# A nanobody on the helix and strand surface of a TusA family protein

The surface covered by this nanobody combined a helical stretch, neighbouring strands and short loops, with hydrophobic side chains set among charged ones. It belonged to a sulfurtransferase TusA family protein from Alphaproteobacteria. All structures were computed, and each verdict on binding rested on an assessment of the modelled interface rather than a measurement.

Target sequence: MQLDVSGHKCPIPVLRLRRIMEKMKPGHYVELKATDMMTLIDIPNFCRETGQKLVHTTETDKYIIFVIEKC

Starting nanobody: QVQLVETGGGLVQAGGSLRLSCVASGGIDSFALMGWFRQAPGKERDFVAGIRIRRGSTYYQDSVKGRFTISRDNAKNTVYLQMNSLKPEDTAVYYCKAENLRTYLPRDEQEVWGRGTLVTVSS

Backbone model:
């Protein structure tokens, strides 16, 4: 599952992630695509707070890509 | 286990400069991101500046852009925050943080915080 929040700033990316993950079944993944650097702070904090697994984070020239497993 | 030690805080007049240092006991290469946060009395801890350790990309809160510079010295396992043109509003305890960007590890391997160093900017 992909969630594109590029161009959006704090708190929009994490709010959209929270809303989507509330609907997800355990064991499923979301690939979050972001441009706001605050996601490097907010997304790990969200995962720690909610018990989701932040499995991988990749940065390209334009984007930050988070892979998150619903637990 | 990695420990972070901040130094360089103190009292300085408005317009002055300070350089904060954060030394990581286990080396900085084990973390993906390091940065500085600050907490003024009665306020939440706020992001100040960050650096991606391997890529070198830097990130700043808007209120400090152009005044603060984050950098790293891999040989010394140290991250610096050069603070110029200091204002009374910059008064806070400054904390160093290291972040792995992975939350399936034990908590003390996911993120590590320093004890903080007090910066006071007088008018």
């Amino acid at each position: 599952m992909q969630l594109d929040v590029s161009g959006h700033k704090c708190p929009i990316p994490v709010l959209r992630l929270r809303r989507i993950m509330e609907k997800m079944k355990p064991g499923h993944y979301v690939e979050l695509k972001a441009t706001d650097m605050m996601t490097l702070i907010d997304i790990p904090n969200f995962c720690r707070e909610t018990g989701q697994k932040l499995v991988h984070t990749t940065e390209t020239d334009k984007y930050i890509i988070f892979v998150i497993e619903k637990c | 286990q990695v420990q972070l030690v901040e130094t360089g805080g103190g009292l300085v007049q408005a317009g002055g400069s300070l350089r904060l240092s954060c030394v990581a006991s286990g080396g900085i290469d084990s973390f993906a991101l390091m940065g500085w946060f600050r907490q003024a009395p009665g306020k939440e801890r706020d992001f100040v500046a960050g650096i991606r350790i391997r890529r070198g990309s830097t990130y700043y809160q808007d209120s400090v852009k152009g005044r603060f510079t984050i950098s790293r010295d891999n040989a010394k396992n140290t991250v610096y925050l050069q603070m110029n043109s200091l204002k009374p509003e910059d008064t806070a305890v400054y904390y160093c943080k290291a972040e792995n960007l992975r939350t399936y590890l034990p908590r003390d391997e996911q993120e590590v915080w320093g004890r903080g160093t007090l910066v006071t900017v007088s008018s």

Residues were numbered sequentially along each chain, without an antibody numbering scheme. Each mutant was made from, and compared with, the current lead, which at first was the starting nanobody.

## CDR3 between helix and strands

The first mutant had isoleucine in place of the binder's Leu101, which rested against Thr57 on a target strand. Predicted binding was far weaker, and the complex could not be modelled with confidence. Isoleucine is as hydrophobic as leucine but branches nearer the backbone, so shape probably mattered here.

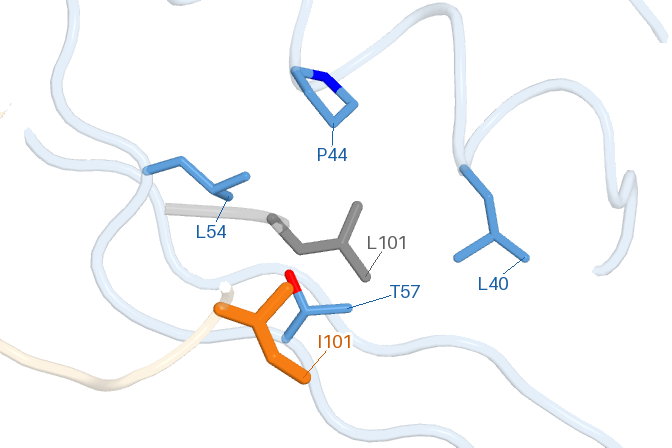
Isoleucine (orange) in place of Leu101 (gray), with the target's Leu40, Pro44, Leu54 and Thr57 in blue. These views use one predicted model apiece and draw its polar contacts as dashes; the discussion ignores those that don't recur across predictions.

The binder's Gln110 lay against Arg48 of the target helix. Glycine in its place was expected to hurt badly, and no reliable binding arrangement emerged. Removing the side chain may have both exposed the arginine and loosened the loop.

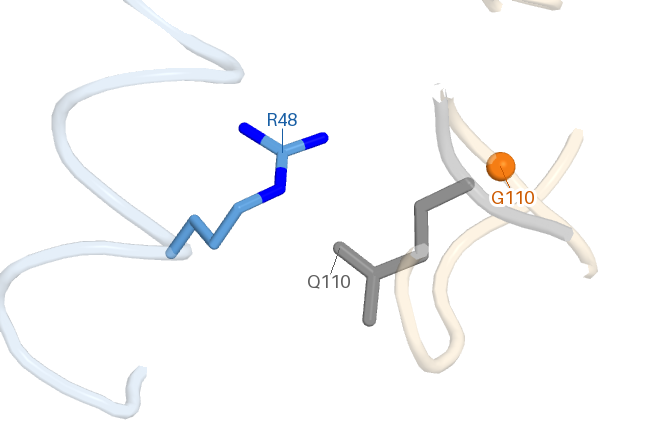
Glycine in place of Gln110, beside the target's Arg48.

Alanine in place of Gln110 left a methyl group where the glutamine had met the target's Arg48. Predicted binding again fell sharply, with no dependable docking. Since alanine is less flexible than glycine, a looser backbone seemed insufficient to explain both results.

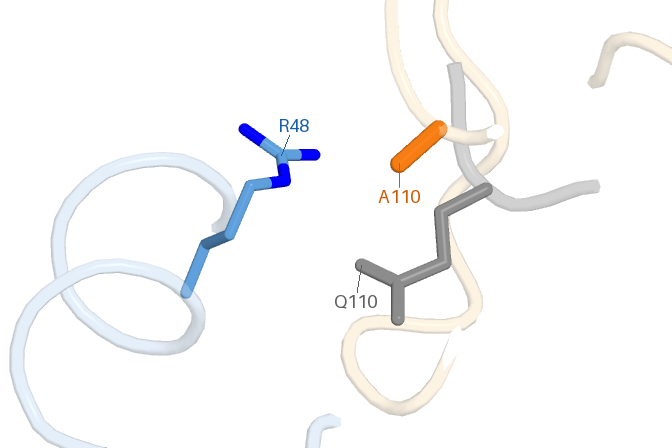
Alanine in place of Gln110, beside the target's Arg48.

Next came aspartate in place of the binder's Arg102, which only grazed the target's Leu54, Val55 and His56. The change was expected to hurt severely, and the nanobody's position became uncertain. Such faint contacts did not explain the loss, although reversing the charge might have disturbed CDR3 itself.

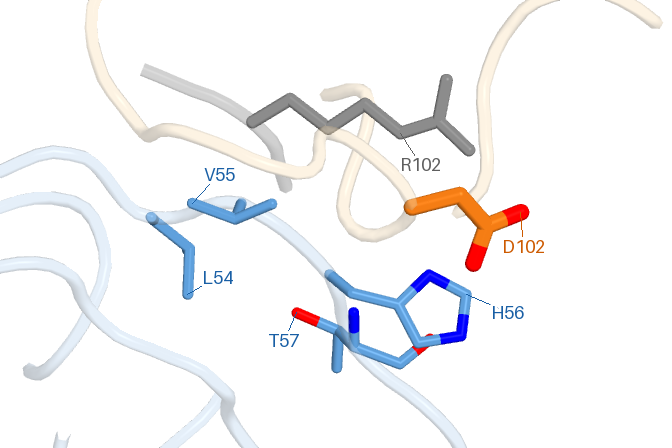
Aspartate in place of Arg102, laid onto the earlier design's pose near the target's Leu54, Val55, His56 and Thr57.

Asparagine in place of the binder's Gln110 shortened the side chain touching the target's Arg48 while keeping its amide. This mutant had much weaker predicted binding and no trustworthy orientation. The position apparently needed reach as well as polarity.

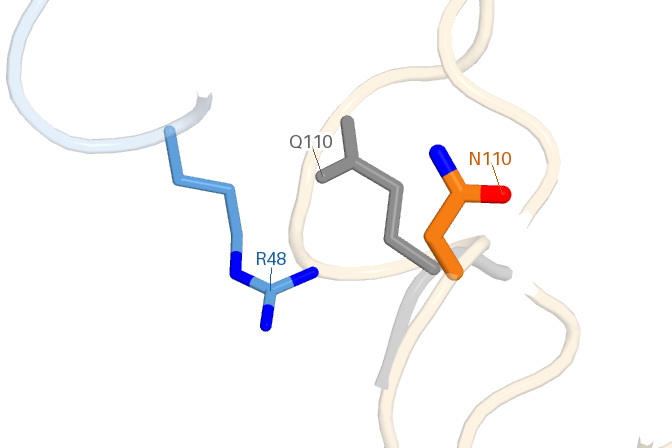
Asparagine in place of Gln110, superimposed on the earlier design's pose beside the target's Arg48.

## CDR2 and CDR3 across the target face

In CDR2, the binder's Tyr59 covered the target's Met37 and Leu40 and hydrogen-bonded to its Glu59. With histidine in place of Tyr59, predicted binding was weaker. The histidine touched the target's Met37 and Met38 but lost both Leu40 and the hydrogen bond, suggesting that the smaller, more polar ring spanned this patch less well.

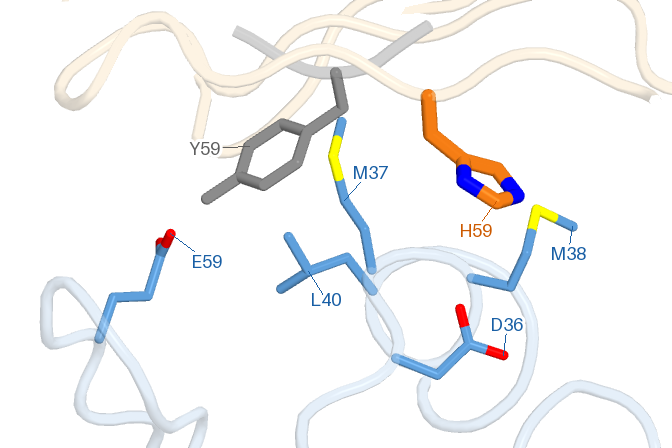
Histidine in place of Tyr59, near the target's Met37, Met38, Leu40 and Glu59.

Another mutant carried leucine in place of the binder's Tyr104, a CDR3 residue lying over the target's Lys53 and Val55. It was expected to hurt greatly, and the model settled on no convincing complex. A purely hydrocarbon side chain may have been a poor neighbour for the charged lysine.

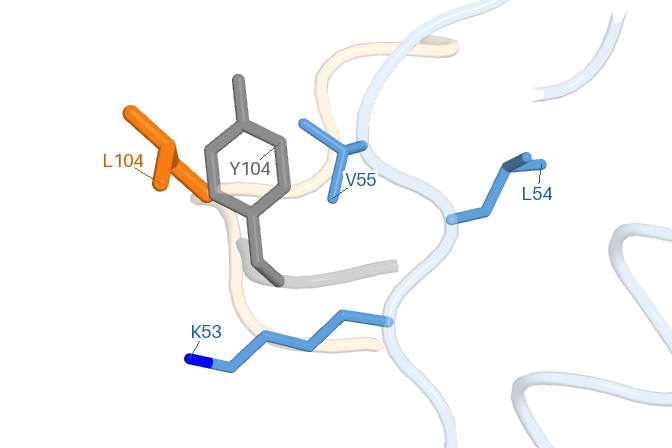
Leucine in place of Tyr104, laid onto the earlier design's pose by the target's Lys53, Leu54 and Val55.

Aspartate in place of the binder's Tyr59 removed the ring that met the target's Met37, Leu40 and Glu59. Predicted binding was far weaker, and the docking was unreliable. A short acid would cover the hydrophobic patch poorly and might repel the glutamate, which could explain why it fared worse than histidine.

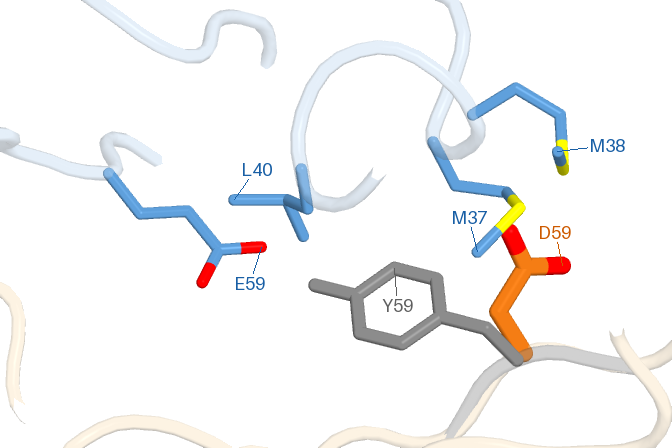
Aspartate in place of Tyr59, superimposed on the earlier design's pose near the target's Met37, Met38, Leu40 and Glu59.

The binder's Glu111 leaned on the target's Arg48 and formed a salt bridge with it. Aspartate in place of Glu111 was expected to hurt considerably, leaving no well-defined complex. The charge was unchanged, so the shorter side chain probably could not present it at a suitable distance.

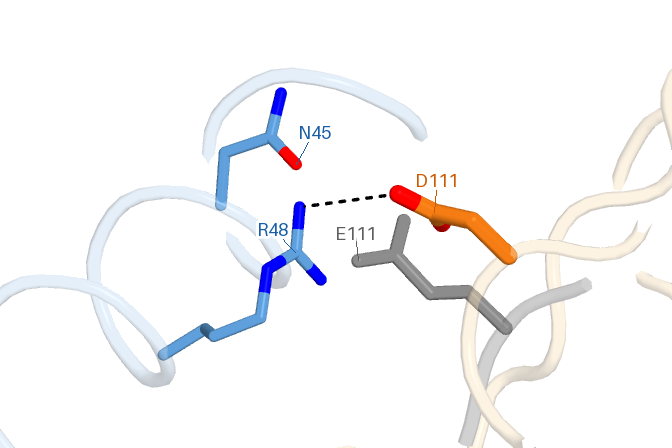
Aspartate in place of Glu111, near the target's Asn45 and Arg48.

Isoleucine in place of the binder's Gln110 exchanged the amide beside the target's Arg48 for a branched hydrocarbon. Predicted binding dropped steeply, and the nanobody could not be placed securely. Bulk alone did not appear to substitute for a long, polar side chain.

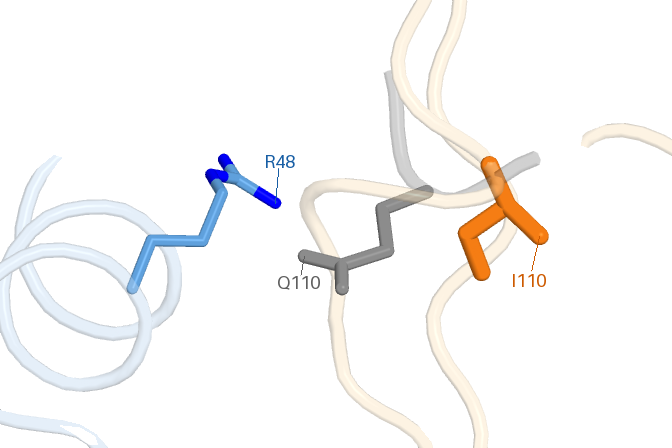
Isoleucine in place of Gln110, laid onto the earlier design's pose beside the target's Arg48.

Tryptophan in place of the binder's Tyr104 enlarged the ring that lay over the target's Lys53 and Val55. The result was much weaker predicted binding, with no credible arrangement of the pair. Together with leucine, this suggested that greater hydrophobicity did not suit the site.

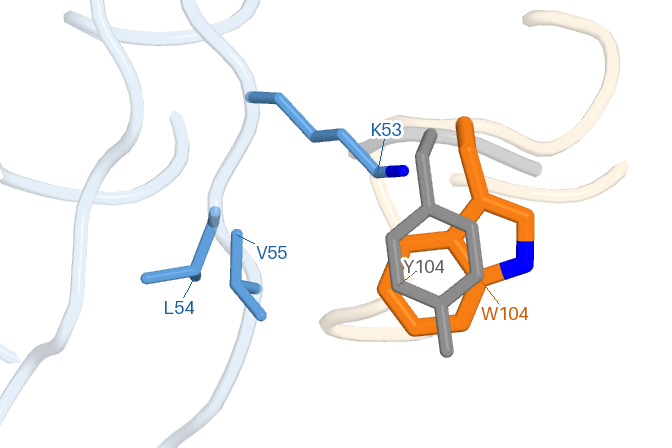
Tryptophan in place of Tyr104, near the target's Lys53, Leu54 and Val55.

Glycine in place of the binder's Arg102 removed the side chain from a residue that merely brushed the target's Leu54, Val55 and His56. It was expected to hurt heavily, and the binding mode was unresolved. Because glycine added no negative charge, the arginine itself seemed to matter, perhaps by supporting the loop, though the contacts could not show this.

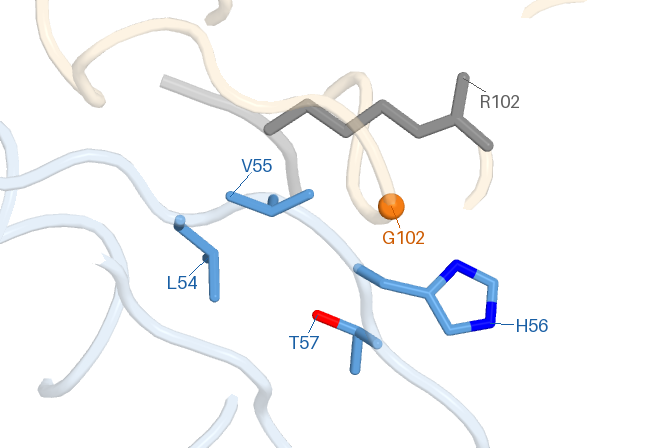
Glycine in place of Arg102, superimposed on the earlier design's pose near the target's Leu54, Val55, His56 and Thr57.

## CDR1 and the strand side of the interface

In CDR1, proline was put in place of the binder's Ala32, which had no persistent contact with the target. Predicted binding was stronger, and this mutant became the current lead. The proline likewise made no lasting contact, but the binder's Leu33 and Arg52 now reached the target's Leu40, while its Tyr59 lost the hydrogen bond to the target's Glu59. Proline restricts the backbone, so it may have acted indirectly by positioning nearby residues.

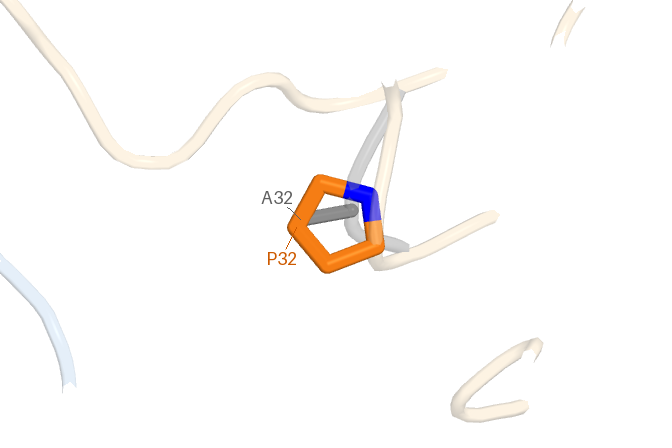
Proline in place of Ala32, with no target residue close enough to be drawn.

With Pro32 retained, aspartate was tried in place of the binder's Tyr104, the residue over the target's Lys53 and Val55. The change was expected to help greatly and was carried into the current lead. Aspartate touched the same target residues, while elsewhere the binder's Arg55 stopped resting against the target's Glu59.

A negative charge near the lysine was a plausible advantage, one that neither leucine nor tryptophan offered, although no salt bridge appeared. Those earlier mutants also lacked Pro32, so the comparison was imperfect.

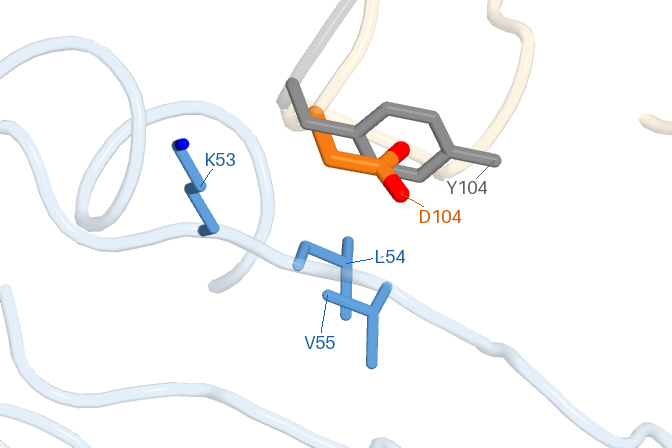
Aspartate in place of Tyr104, near the target's Lys53, Leu54 and Val55.

The next mutant added tyrosine in place of the binder's Arg55. This CDR2 arginine hydrogen-bonded to the backbone of the target's Glu59, touched Thr60 and formed a salt bridge with Asp61. Predicted binding grew stronger, and the tyrosine joined Pro32 and Asp104 in the current lead.

The tyrosine kept a hydrogen bond to that backbone and lay along the target's Glu59, Thr60 and Asp61. The binder's Leu101 also gained contact with the target's Glu59, and its Gln110 switched from leaning on the target's Arg48 to hydrogen-bonding with it. Broader coverage by the ring seemed to outweigh the lost salt bridge.

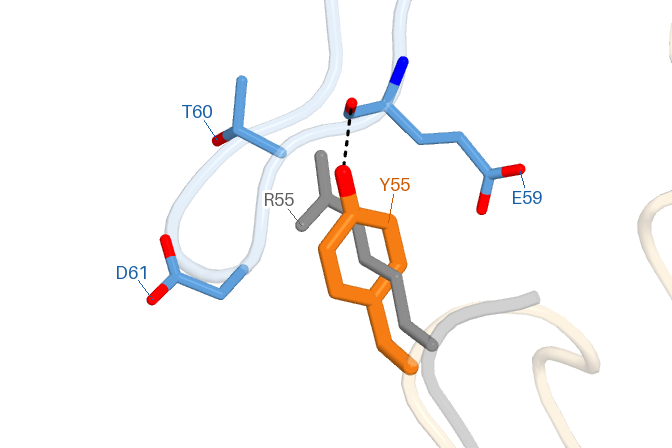
Tyrosine in place of Arg55, beside the target's Glu59, Thr60 and Asp61.

## Around the target's Arg48

Isoleucine in place of the binder's Gln110 was tested again, now in a lead where the glutamine hydrogen-bonded to the target's Arg48. Predicted binding was far weaker, so glutamine stayed. The isoleucine held no consistent target contact, and the binder's Thr103 lost touch with the target's Cys47 and Arg48. Losing the polar partner for the arginine may therefore have unsettled more of CDR3.

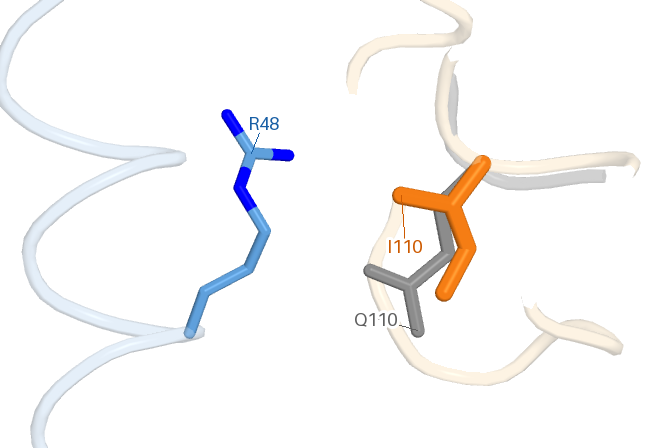
Isoleucine in place of Gln110, beside the target's Arg48.

The binder's Lys97 held a positive charge close to the target's similarly charged Arg48. Glutamine in place of Lys97 left predicted binding about the same and was not adopted. The new residue made no stable target contact, and the hydrogen bond between the binder's Gln110 and the target's Arg48 disappeared. Any relief from repulsion may have been offset by that loss.

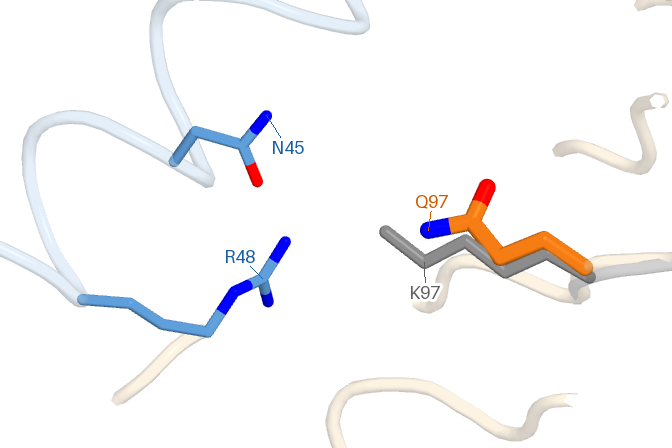
Glutamine in place of Lys97, near the target's Asn45 and Arg48.

## The interface as a whole

The best design carried proline in place of Ala32, tyrosine in place of Arg55 and aspartate in place of Tyr104. Its predicted binding was far stronger than that of the starting nanobody, and its interface was modelled with confidence.

Final nanobody: QVQLVETGGGLVQAGGSLRLSCVASGGIDSFPLMGWFRQAPGKERDFVAGIRIRYGSTYYQDSVKGRFTISRDNAKNTVYLQMNSLKPEDTAVYYCKAENLRTDLPRDEQEVWGRGTLVTVSS

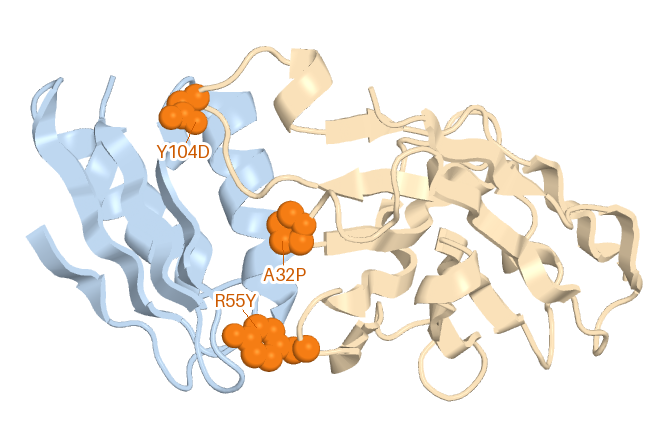
The final complex, with the target in pale blue, the binder in pale orange and the side chains that differ from the start as orange spheres.

The predictions favored hydrophobic and aromatic cover for the target's Met37, Met38, Leu40 and Ile41, supplied by the binder's Leu33, Phe37, Phe47 and Tyr59. Around the target's Arg48, they favored long acidic or polar side chains: the binder's Glu99 and Glu111 formed salt bridges, and Gln110 a hydrogen bond.

Along the strands, the preferred binder residues were leucine at 101, against the target's Thr57, and aspartate at 104, beside its Lys53. The binder's Thr103, never varied, hydrogen-bonded to the target backbone at Gln52 and Leu54. Farther along, the models favored tyrosine at binder position 55, with the binder's Arg52 pairing with the target's Glu59. Proline at binder position 32 and arginine at 102 were also preferred despite little or no direct contact.

By these predictions, the changes to avoid in the binder were shortening Gln110 or Glu111, putting isoleucine at 101 or 110, exchanging Tyr59 for a smaller polar residue, using leucine or tryptophan at 104, and giving up Arg102 simply because it scarcely met the target.